Mutating a nanobody against an HxlR family regulator

A tryptophan on a helix stands out among the many charged residues at this site on the target, an HxlR family transcriptional regulator from Clostridiaceae. Every structure and binding effect described here is computed, not measured.

Target sequence: MYKIGDEQSMDNNKFKCPIESLSNILGKKWVFNIIWFLREDKKRFSEIQKYLEGCSRKVLSQQLDLLIENNIVINEKQEINNNLESYYYLSSNGLELLDIIERMIVWGEANLKCK

Starting nanobody: QVQLQESGGGLVQPGGSLRLSCAASGFYIRYYSISWVRQAPGEGREWVSDINWDESKIFYADSVKGRFTIARDNVKNTLYLLMDSLKSDDTAVYYCARRYGRGRGDLGGYYHWGQGTQVTVSS

Predicted complex (target, then binder):
Amino acid sequence: MYKIGDEQSMDNNKFKCPIESLSNILGKKWVFNIIWFLREDKKRFSEIQKYLEGCSRKVLSQQLDLLIENNIVINEKQEINNNLESYYYLSSNGLELLDIIERMIVWGEANLKCK
Amino acid sequence: QVQLQESGGGLVQPGGSLRLSCAASGFYIRYYSISWVRQAPGEGREWVSDINWDESKIFYADSVKGRFTIARDNVKNTLYLLMDSLKSDDTAVYYCARRYGRGRGDLGGYYHWGQGTQVTVSS
């Protein structure tokens, strides 16, 4: 529950919950990279880990569980060549977030020292 | 808002040619795979062609290989389909769509469909 106080305190407290929720998801290491890598095709765990140079199996598992819990990523099993394969892809909510992330990438290319 | 707008369709004789355009707004096509999909009268939608974000892979349905060419212009934010040697079986509404996550042939993995442009091949 946001509390009402002086104007500065009320304005800050008014957005605490949605800002904290976004921070707890998007502020985790690798999360942006995972969503961006998933923008085109479903991927196996090992493909995501290979793309995220230096991401341990434990950390990747934690981030994928976070994204699944928040309905951003779906883990789906498919039978391919009589083997059960596990894949990850963006949900409809994840696709909406991807559109926001694209705008962040465009902004970052223009304003941040990546190049 | 994210939008795709197809144009360039029309009536053409068998053996003729058309060039379709798909103008994107609200997003940059350079980041995504974009596909052409068509729907003949009374039929389901059929994937035709796509080009991945870095143009390293271009794919065509067997029914159009050698006759259709997909291309894109990232500066104009536009996808093209050059159709040659048109047949009556090519009569359809042609759509472009962004492909998301579920594989090329799974039409449930497409997002932001355009309105479509009619191609009619009639003798």

Numbering runs sequentially along each chain, following no antibody scheme. Each step mutates the template, meaning the best binder so far. Mutated residues belong to the binder, and the partners they contact belong to the target.

Problem 1. In CDR3, Tyr100 rests against target Leu95 and Leu98. What does p.Tyr100Phe do?

Solution. Predicted affinity is about the same, so the template stays. Phenylalanine keeps the leucine contacts and adds target Arg39, suggesting that the hydroxyl contributes little here.

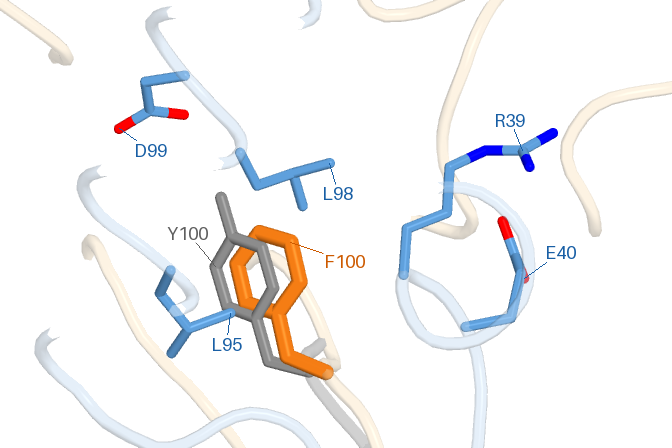
The p.Tyr100Phe mutation, old side chain gray and new orange, with target residues including Arg39, Leu95 and Leu98 in blue. These views use one predicted model apiece and draw its polar contacts as dashes; some don't hold up in repeat predictions, and the text doesn't count them.

Problem 2. Arg99 in CDR3 forms a salt bridge with target Asp41. What follows from p.Arg99Gly?

Solution. The mutation is computed to be neutral and is not kept. The bridge disappears, but binder Ser33 gains a backbone hydrogen bond to target Glu40 and binder Tyr100 finds new packing, which may compensate.

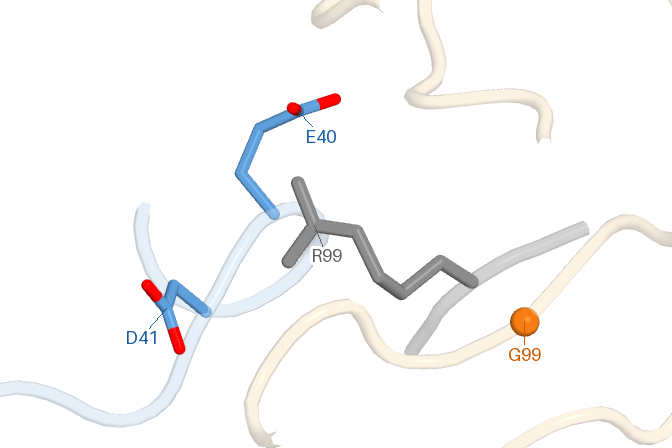
The p.Arg99Gly mutation beside target Glu40 and Asp41.

Problem 3. Gly101 in CDR3 hydrogen-bonds, backbone to backbone, with target Glu40 and Lys42. How does p.Gly101Arg fare?

Solution. Predicted affinity hardly moves, and glycine stays. Arginine preserves those bonds and adds a salt bridge to target Asp41, but binder Trp53 loses its hold on Glu40, perhaps offsetting the gain.

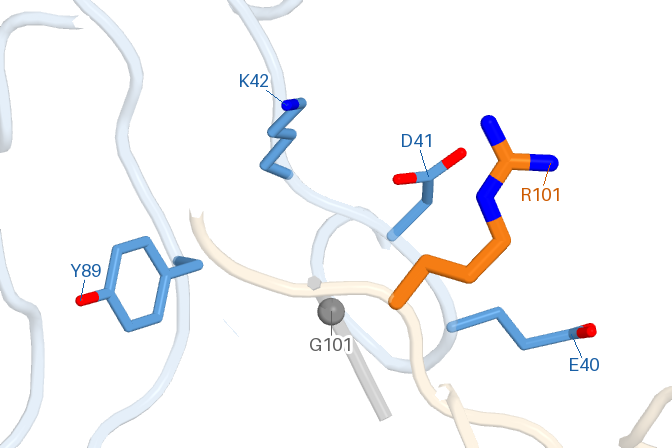
The p.Gly101Arg mutation with target Glu40, Asp41, Lys42 and Tyr89.

Problem 4. Phe27 in CDR1 only grazes target Glu102. What is the effect of p.Phe27Arg?

Solution. Predicted affinity is far lower, and the mutation is dropped. The variant cannot be placed reliably on the target. The ring may support the shape of CDR1, a role that its slight target contact would not reveal.

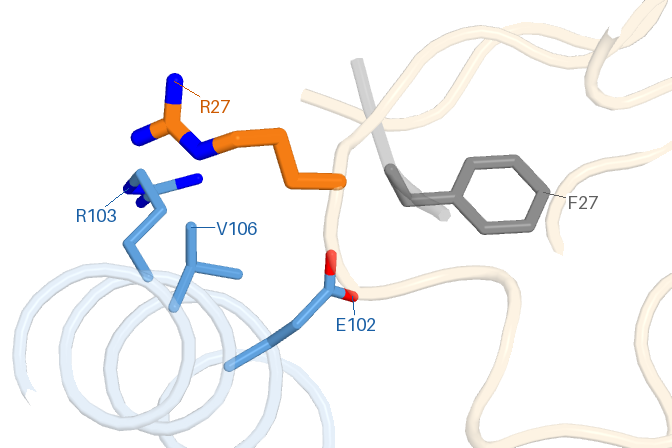
The p.Phe27Arg variant laid onto the template's pose, near target Glu102, Arg103 and Val106.

Problem 5. Tyr31 in CDR1 lies against target Trp36, Glu102, Ile105 and Val106, and hydrogen-bonds to Glu109 and, through its backbone, to Arg39. What happens with p.Tyr31His?

Solution. Predicted affinity is essentially level, leaving the template unchanged. Histidine retains the Trp36, Glu102 and Arg39 contacts but loses the rest. A new hydrogen bond to Glu102 may make up for the smaller ring.

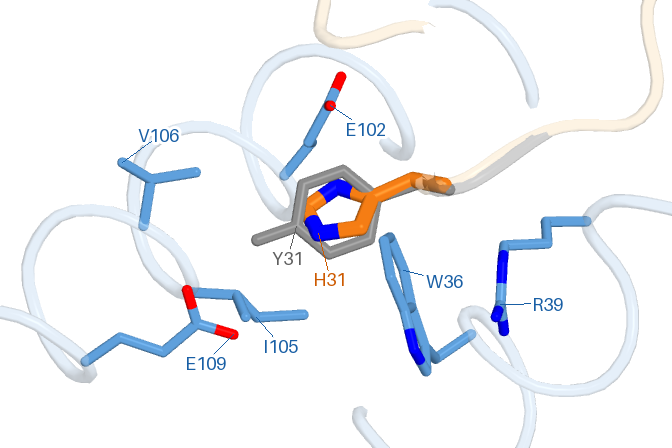
The p.Tyr31His mutation among target Trp36, Arg39, Glu102 and Glu109.

Problem 6. Arg98 in CDR3 makes a salt bridge with target Asp99. How does p.Arg98Asn compare?

Solution. It is computed to be strongly unfavorable and is discarded. No trustworthy bound arrangement emerges. Short, neutral asparagine cannot replace the charge pair, which probably anchors the loop.

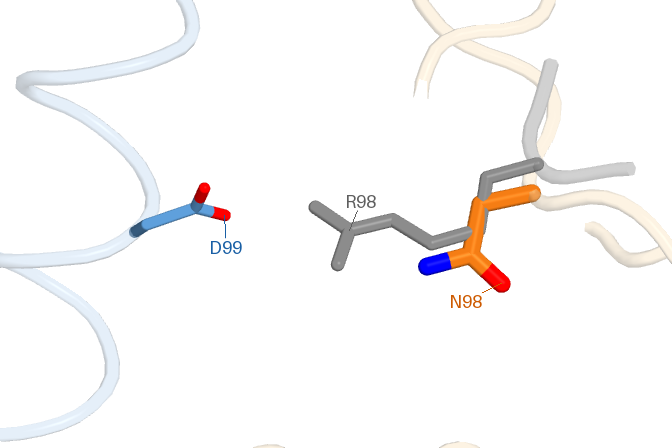
The p.Arg98Asn mutation beside target Asp99.

Problem 7. Gly103 in CDR3 just brushes target Asp41. What does p.Gly103Asn bring?

Solution. The computed effect is neutral, and the template stands. Asparagine finds no lasting partner, so this position probably contributes little, although contacts shift nearby.

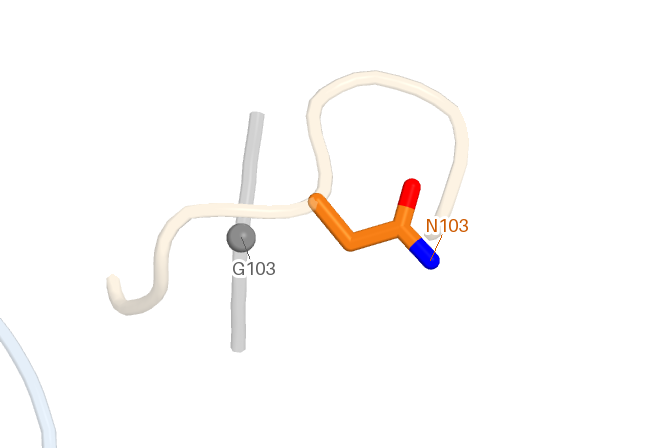
The p.Gly103Asn mutation, with the template laid onto the new pose and no target residue near enough to draw.

Problem 8. Trp53 in CDR2 leans on target Glu40 and hydrogen-bonds to it. What results from p.Trp53Lys?

Solution. Predicted affinity is higher, and this variant becomes the template. Lysine lies against target Arg39 despite their like charges. Binder Tyr100 gains contacts with target Leu38, Arg39 and Glu40, while binder Arg99 loses its salt bridge. Removing bulk may let the loops resettle, but the contacts do not clearly explain the gain.

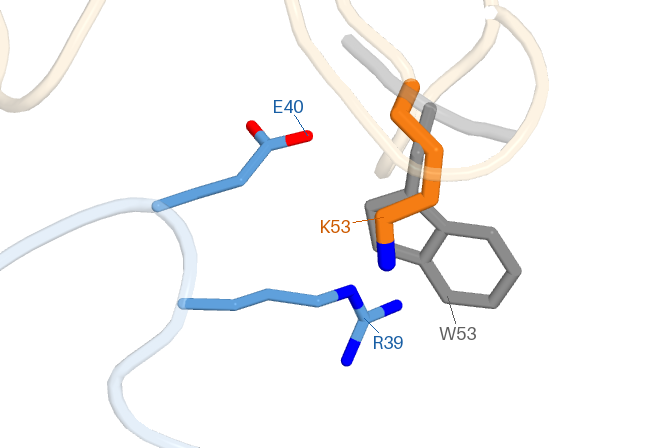
The p.Trp53Lys mutation beside target Arg39 and Glu40.

Problem 9. Tyr100 now hydrogen-bonds to the backbone of target Leu38 and Leu90 and touches Arg39, Glu40, Asp41, Tyr89 and Leu95. What does p.Tyr100His do?

Solution. The mutation is computed to be favorable and is carried forward. Histidine keeps Leu95 and hydrogen-bonds to the Arg39 backbone. Binder Arg99 regains its bridge to Asp41, binder Tyr32 reaches Leu98, and binder Arg102 trades an Asp41 bridge for packing against Tyr89. The smaller ring may help these residues fit.

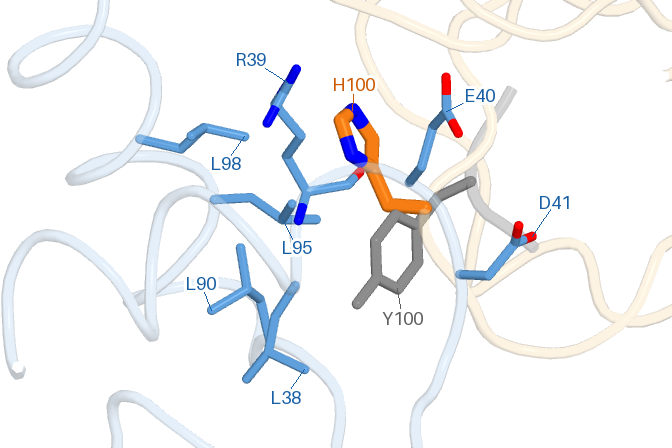
The p.Tyr100His mutation with target Leu38, Arg39, Leu90 and Leu95.

Problem 10. In this template, Arg99 pairs with target Asp41. How does p.Arg99Lys fare?

Solution. Predicted affinity is lower, so arginine stays. Lysine only skims target Arg39, Glu40 and Asp41, and binder Tyr32 and Lys53 lose packing. Positive charge alone seems insufficient in this setting.

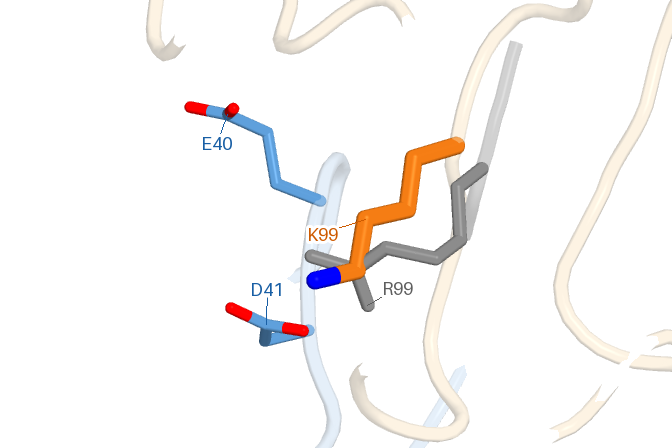
The p.Arg99Lys mutation beside target Glu40 and Asp41.

Problem 11. Tyr31 now sits against target Trp36 and Glu102, still hydrogen-bonding to Arg39 and Glu109. What follows from p.Tyr31Phe?

Solution. The variant has higher predicted affinity and takes over as the template. Phenylalanine gives up the Glu109 bond, keeps the other contacts and adds target Val106. A full-sized nonpolar ring plausibly suits this partly hydrophobic patch better than tyrosine or histidine.

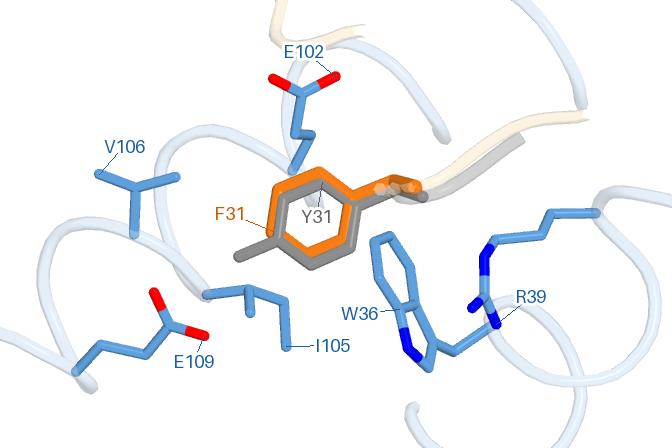
The p.Tyr31Phe mutation among target Trp36, Glu102, Val106 and Glu109.

Problem 12. Gly103 now has no stable partner on the target. What is the effect of p.Gly103Asp?

Solution. Predicted affinity is little changed, and glycine remains. Aspartate forms a salt bridge with target Lys42, but such a pair may barely repay the cost of shedding water.

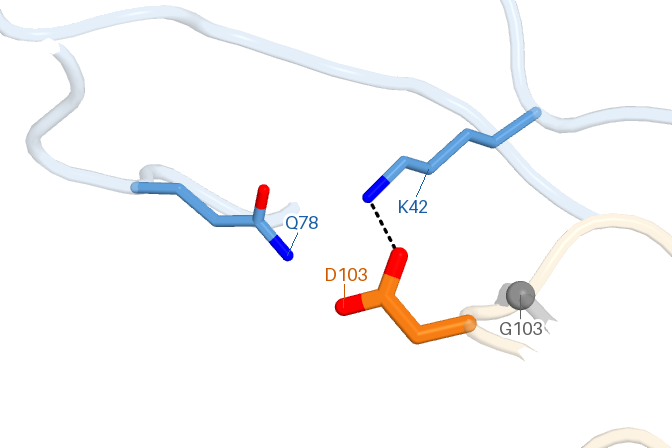
The p.Gly103Asp mutation near target Lys42 and Gln78.

Problem 13. Gly101 now shares a backbone hydrogen bond with target Glu40. What happens with p.Gly101Gln?

Solution. This step is computed to be unfavorable and is set aside. Glutamine keeps the bond and touches target Asp41 and Tyr89. However, binder Tyr32, Arg102 and His112 lose their packing against Leu98, Tyr89 and Asp99, respectively, suggesting that the added side chain disturbs the fit.

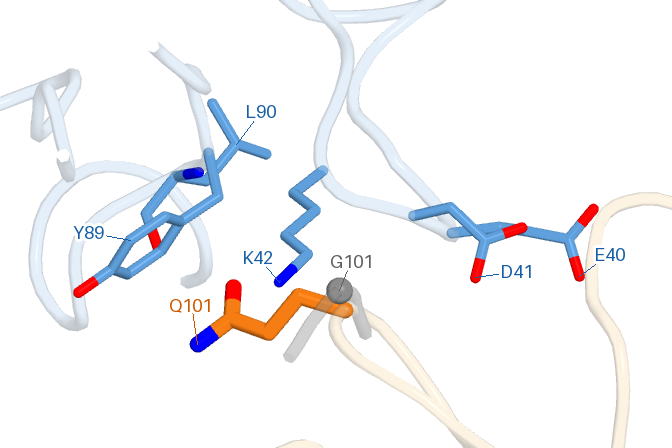
The p.Gly101Gln mutation with target Glu40, Asp41 and Tyr89.

Problem 14. With Gly101 still bonded to the backbone of target Glu40, what does p.Gly101Arg do in the present template?

Solution. Predicted affinity is lower, and the template is retained. Arginine keeps the bond and meets target Tyr89, but despite new hydrogen bonds elsewhere, binder Lys53 and Arg99 lose their salt bridges to Glu40 and Asp41. The same mutation is neutral in step 3, so its cost apparently depends on the surrounding residues.

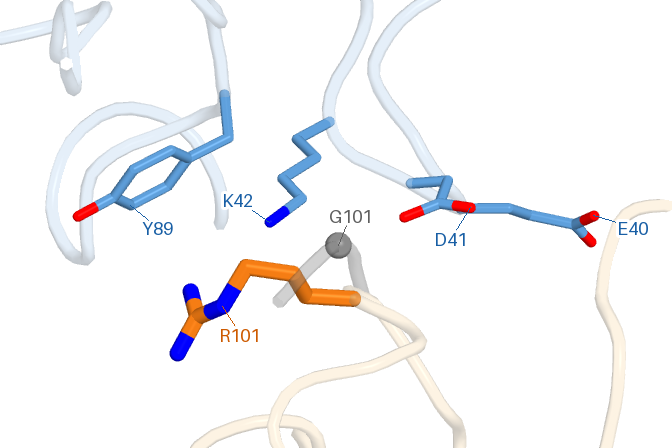
The p.Gly101Arg mutation near target Glu40, Asp41, Lys42 and Tyr89.

Problem 15. Arg102 in CDR3 lies along target Tyr89. How does p.Arg102Ser compare?

Solution. Serine is computed to be unfavorable and is not adopted. It makes only glancing contact with target Asp41 and Lys42, and is probably too short to cover the aromatic ring as arginine can.

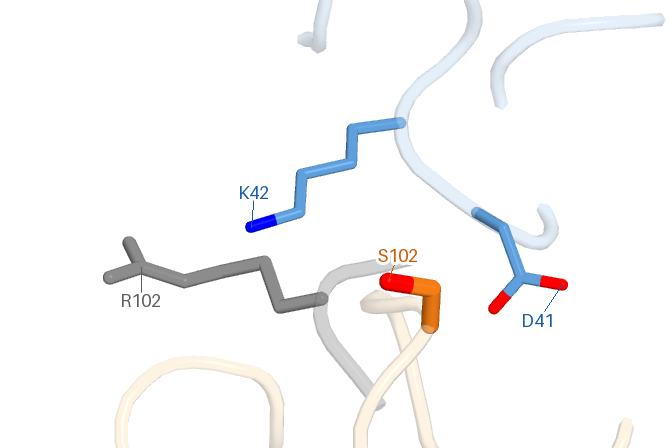
The p.Arg102Ser mutation near target Asp41 and Lys42, with the template laid onto the new pose.

Problem 16. Gly101 meets target Glu40 through its backbone hydrogen bond. What results from p.Gly101Val?

Solution. Lower predicted affinity leaves the template as it is. Valine touches target Tyr89 but loses the bond, and the same packing elsewhere is lost as with glutamine. This template seems to need glycine's small size or flexibility here.

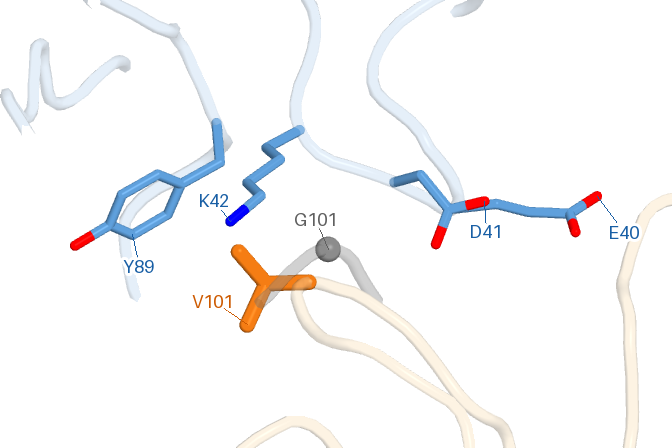
The p.Gly101Val mutation with target Glu40, Asp41 and Tyr89.

Problem 17. Arg99 still bridges to target Asp41. What does p.Arg99Lys do now that the binder carries Phe31?

Solution. It is again computed to be unfavorable and is left out. Lysine scarcely reaches target Arg39 and Glu40, and binder His100 loses its bond to Arg39. Although dispensable in the starting design, arginine's reach and forked tip appear to matter in these later templates.

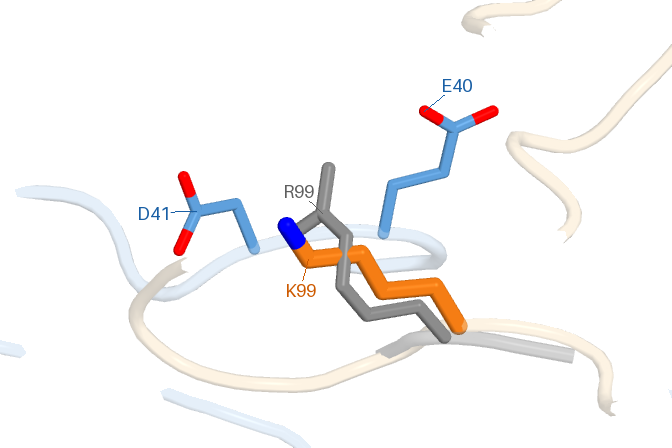
The p.Arg99Lys mutation near target Glu40 and Asp41.

Problem 18. Tyr32 in CDR1 nestles against target Arg39, Leu98 and Glu102, hydrogen-bonding to the last. How does p.Tyr32His fare?

Solution. Predicted affinity is much lower, so tyrosine stays. Histidine holds only Glu102, hydrogen bond included, while binder Arg102 and His112 lose contact with Tyr89 and Asp99. The larger ring probably braces the wider interface.

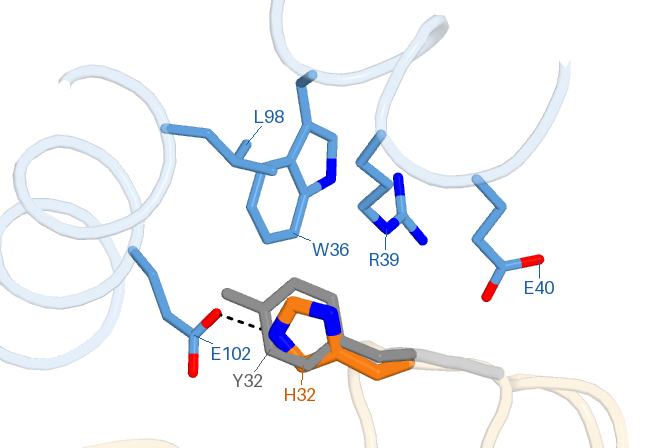
The p.Tyr32His mutation among target Arg39, Leu98 and Glu102.

Problem 19. Arg30 in CDR1 forms a salt bridge with target Glu109. What follows from p.Arg30Gly?

Solution. The mutation is computed to be unfavorable and is not kept. Glycine makes no lasting contact, and binder Tyr28 and Phe31 slip off target Val106. Losing the charge pair and adding flexibility may both loosen CDR1.

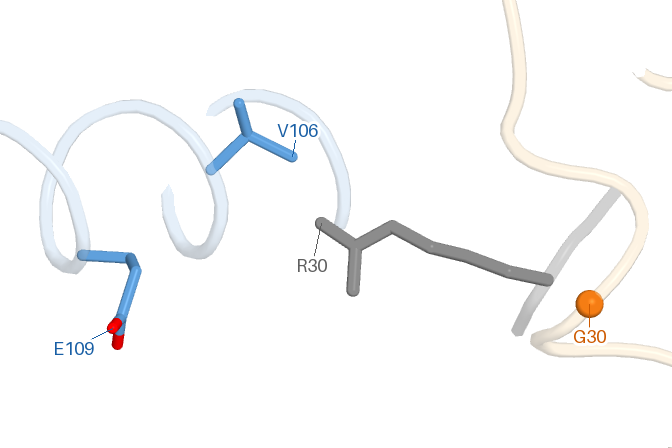
The p.Arg30Gly mutation near target Val106 and Glu109.

The best design overall is p.Tyr31Phe + p.Trp53Lys + p.Tyr100His. Its predicted affinity is far higher than that of the starting nanobody, and its interface is modelled with moderate confidence.

Final nanobody: QVQLQESGGGLVQPGGSLRLSCAASGFYIRFYSISWVRQAPGEGREWVSDINKDESKIFYADSVKGRFTIARDNVKNTLYLLMDSLKSDDTAVYYCARRHGRGRGDLGGYYHWGQGTQVTVSS

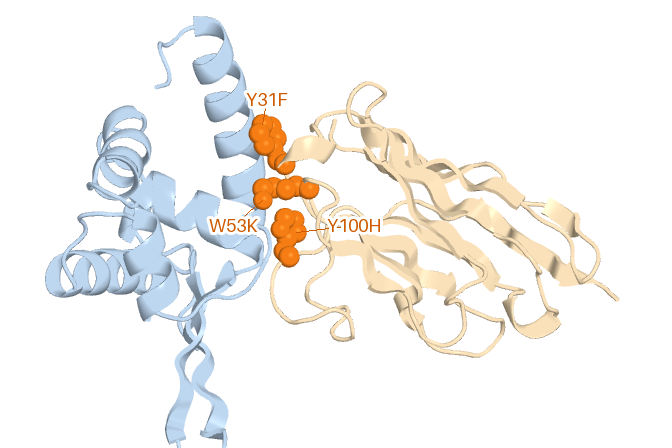
The whole final complex, target pale blue and binder pale orange, with side chains that differ from the start as orange spheres.

Against this target, the predictions favor aromatic rings flanked by positive charges. Binder position 31 prefers phenylalanine against target Trp36 and Val106, position 32 a tyrosine spanning Arg39, Leu98 and Glu102, and position 100 a compact histidine beside Leu95. Around them, binder Arg30, Lys53, Arg98 and Arg99 pair in the final model with target Glu109, Glu40, Asp99 and Asp41, respectively. Binder Arg102 covers target Tyr89, and binder Gly101 bonds to the Glu40 backbone.

The predictions argue against shortening those arginines, shrinking binder Tyr32 to histidine, replacing binder Phe27 with arginine, or adding a side chain at position 101 of the final design. Position 103 tolerates asparagine or aspartate without benefit. An added contact, even a salt bridge, is not enough on its own: the favored side chains are those that also suit the rest of the modelled interface.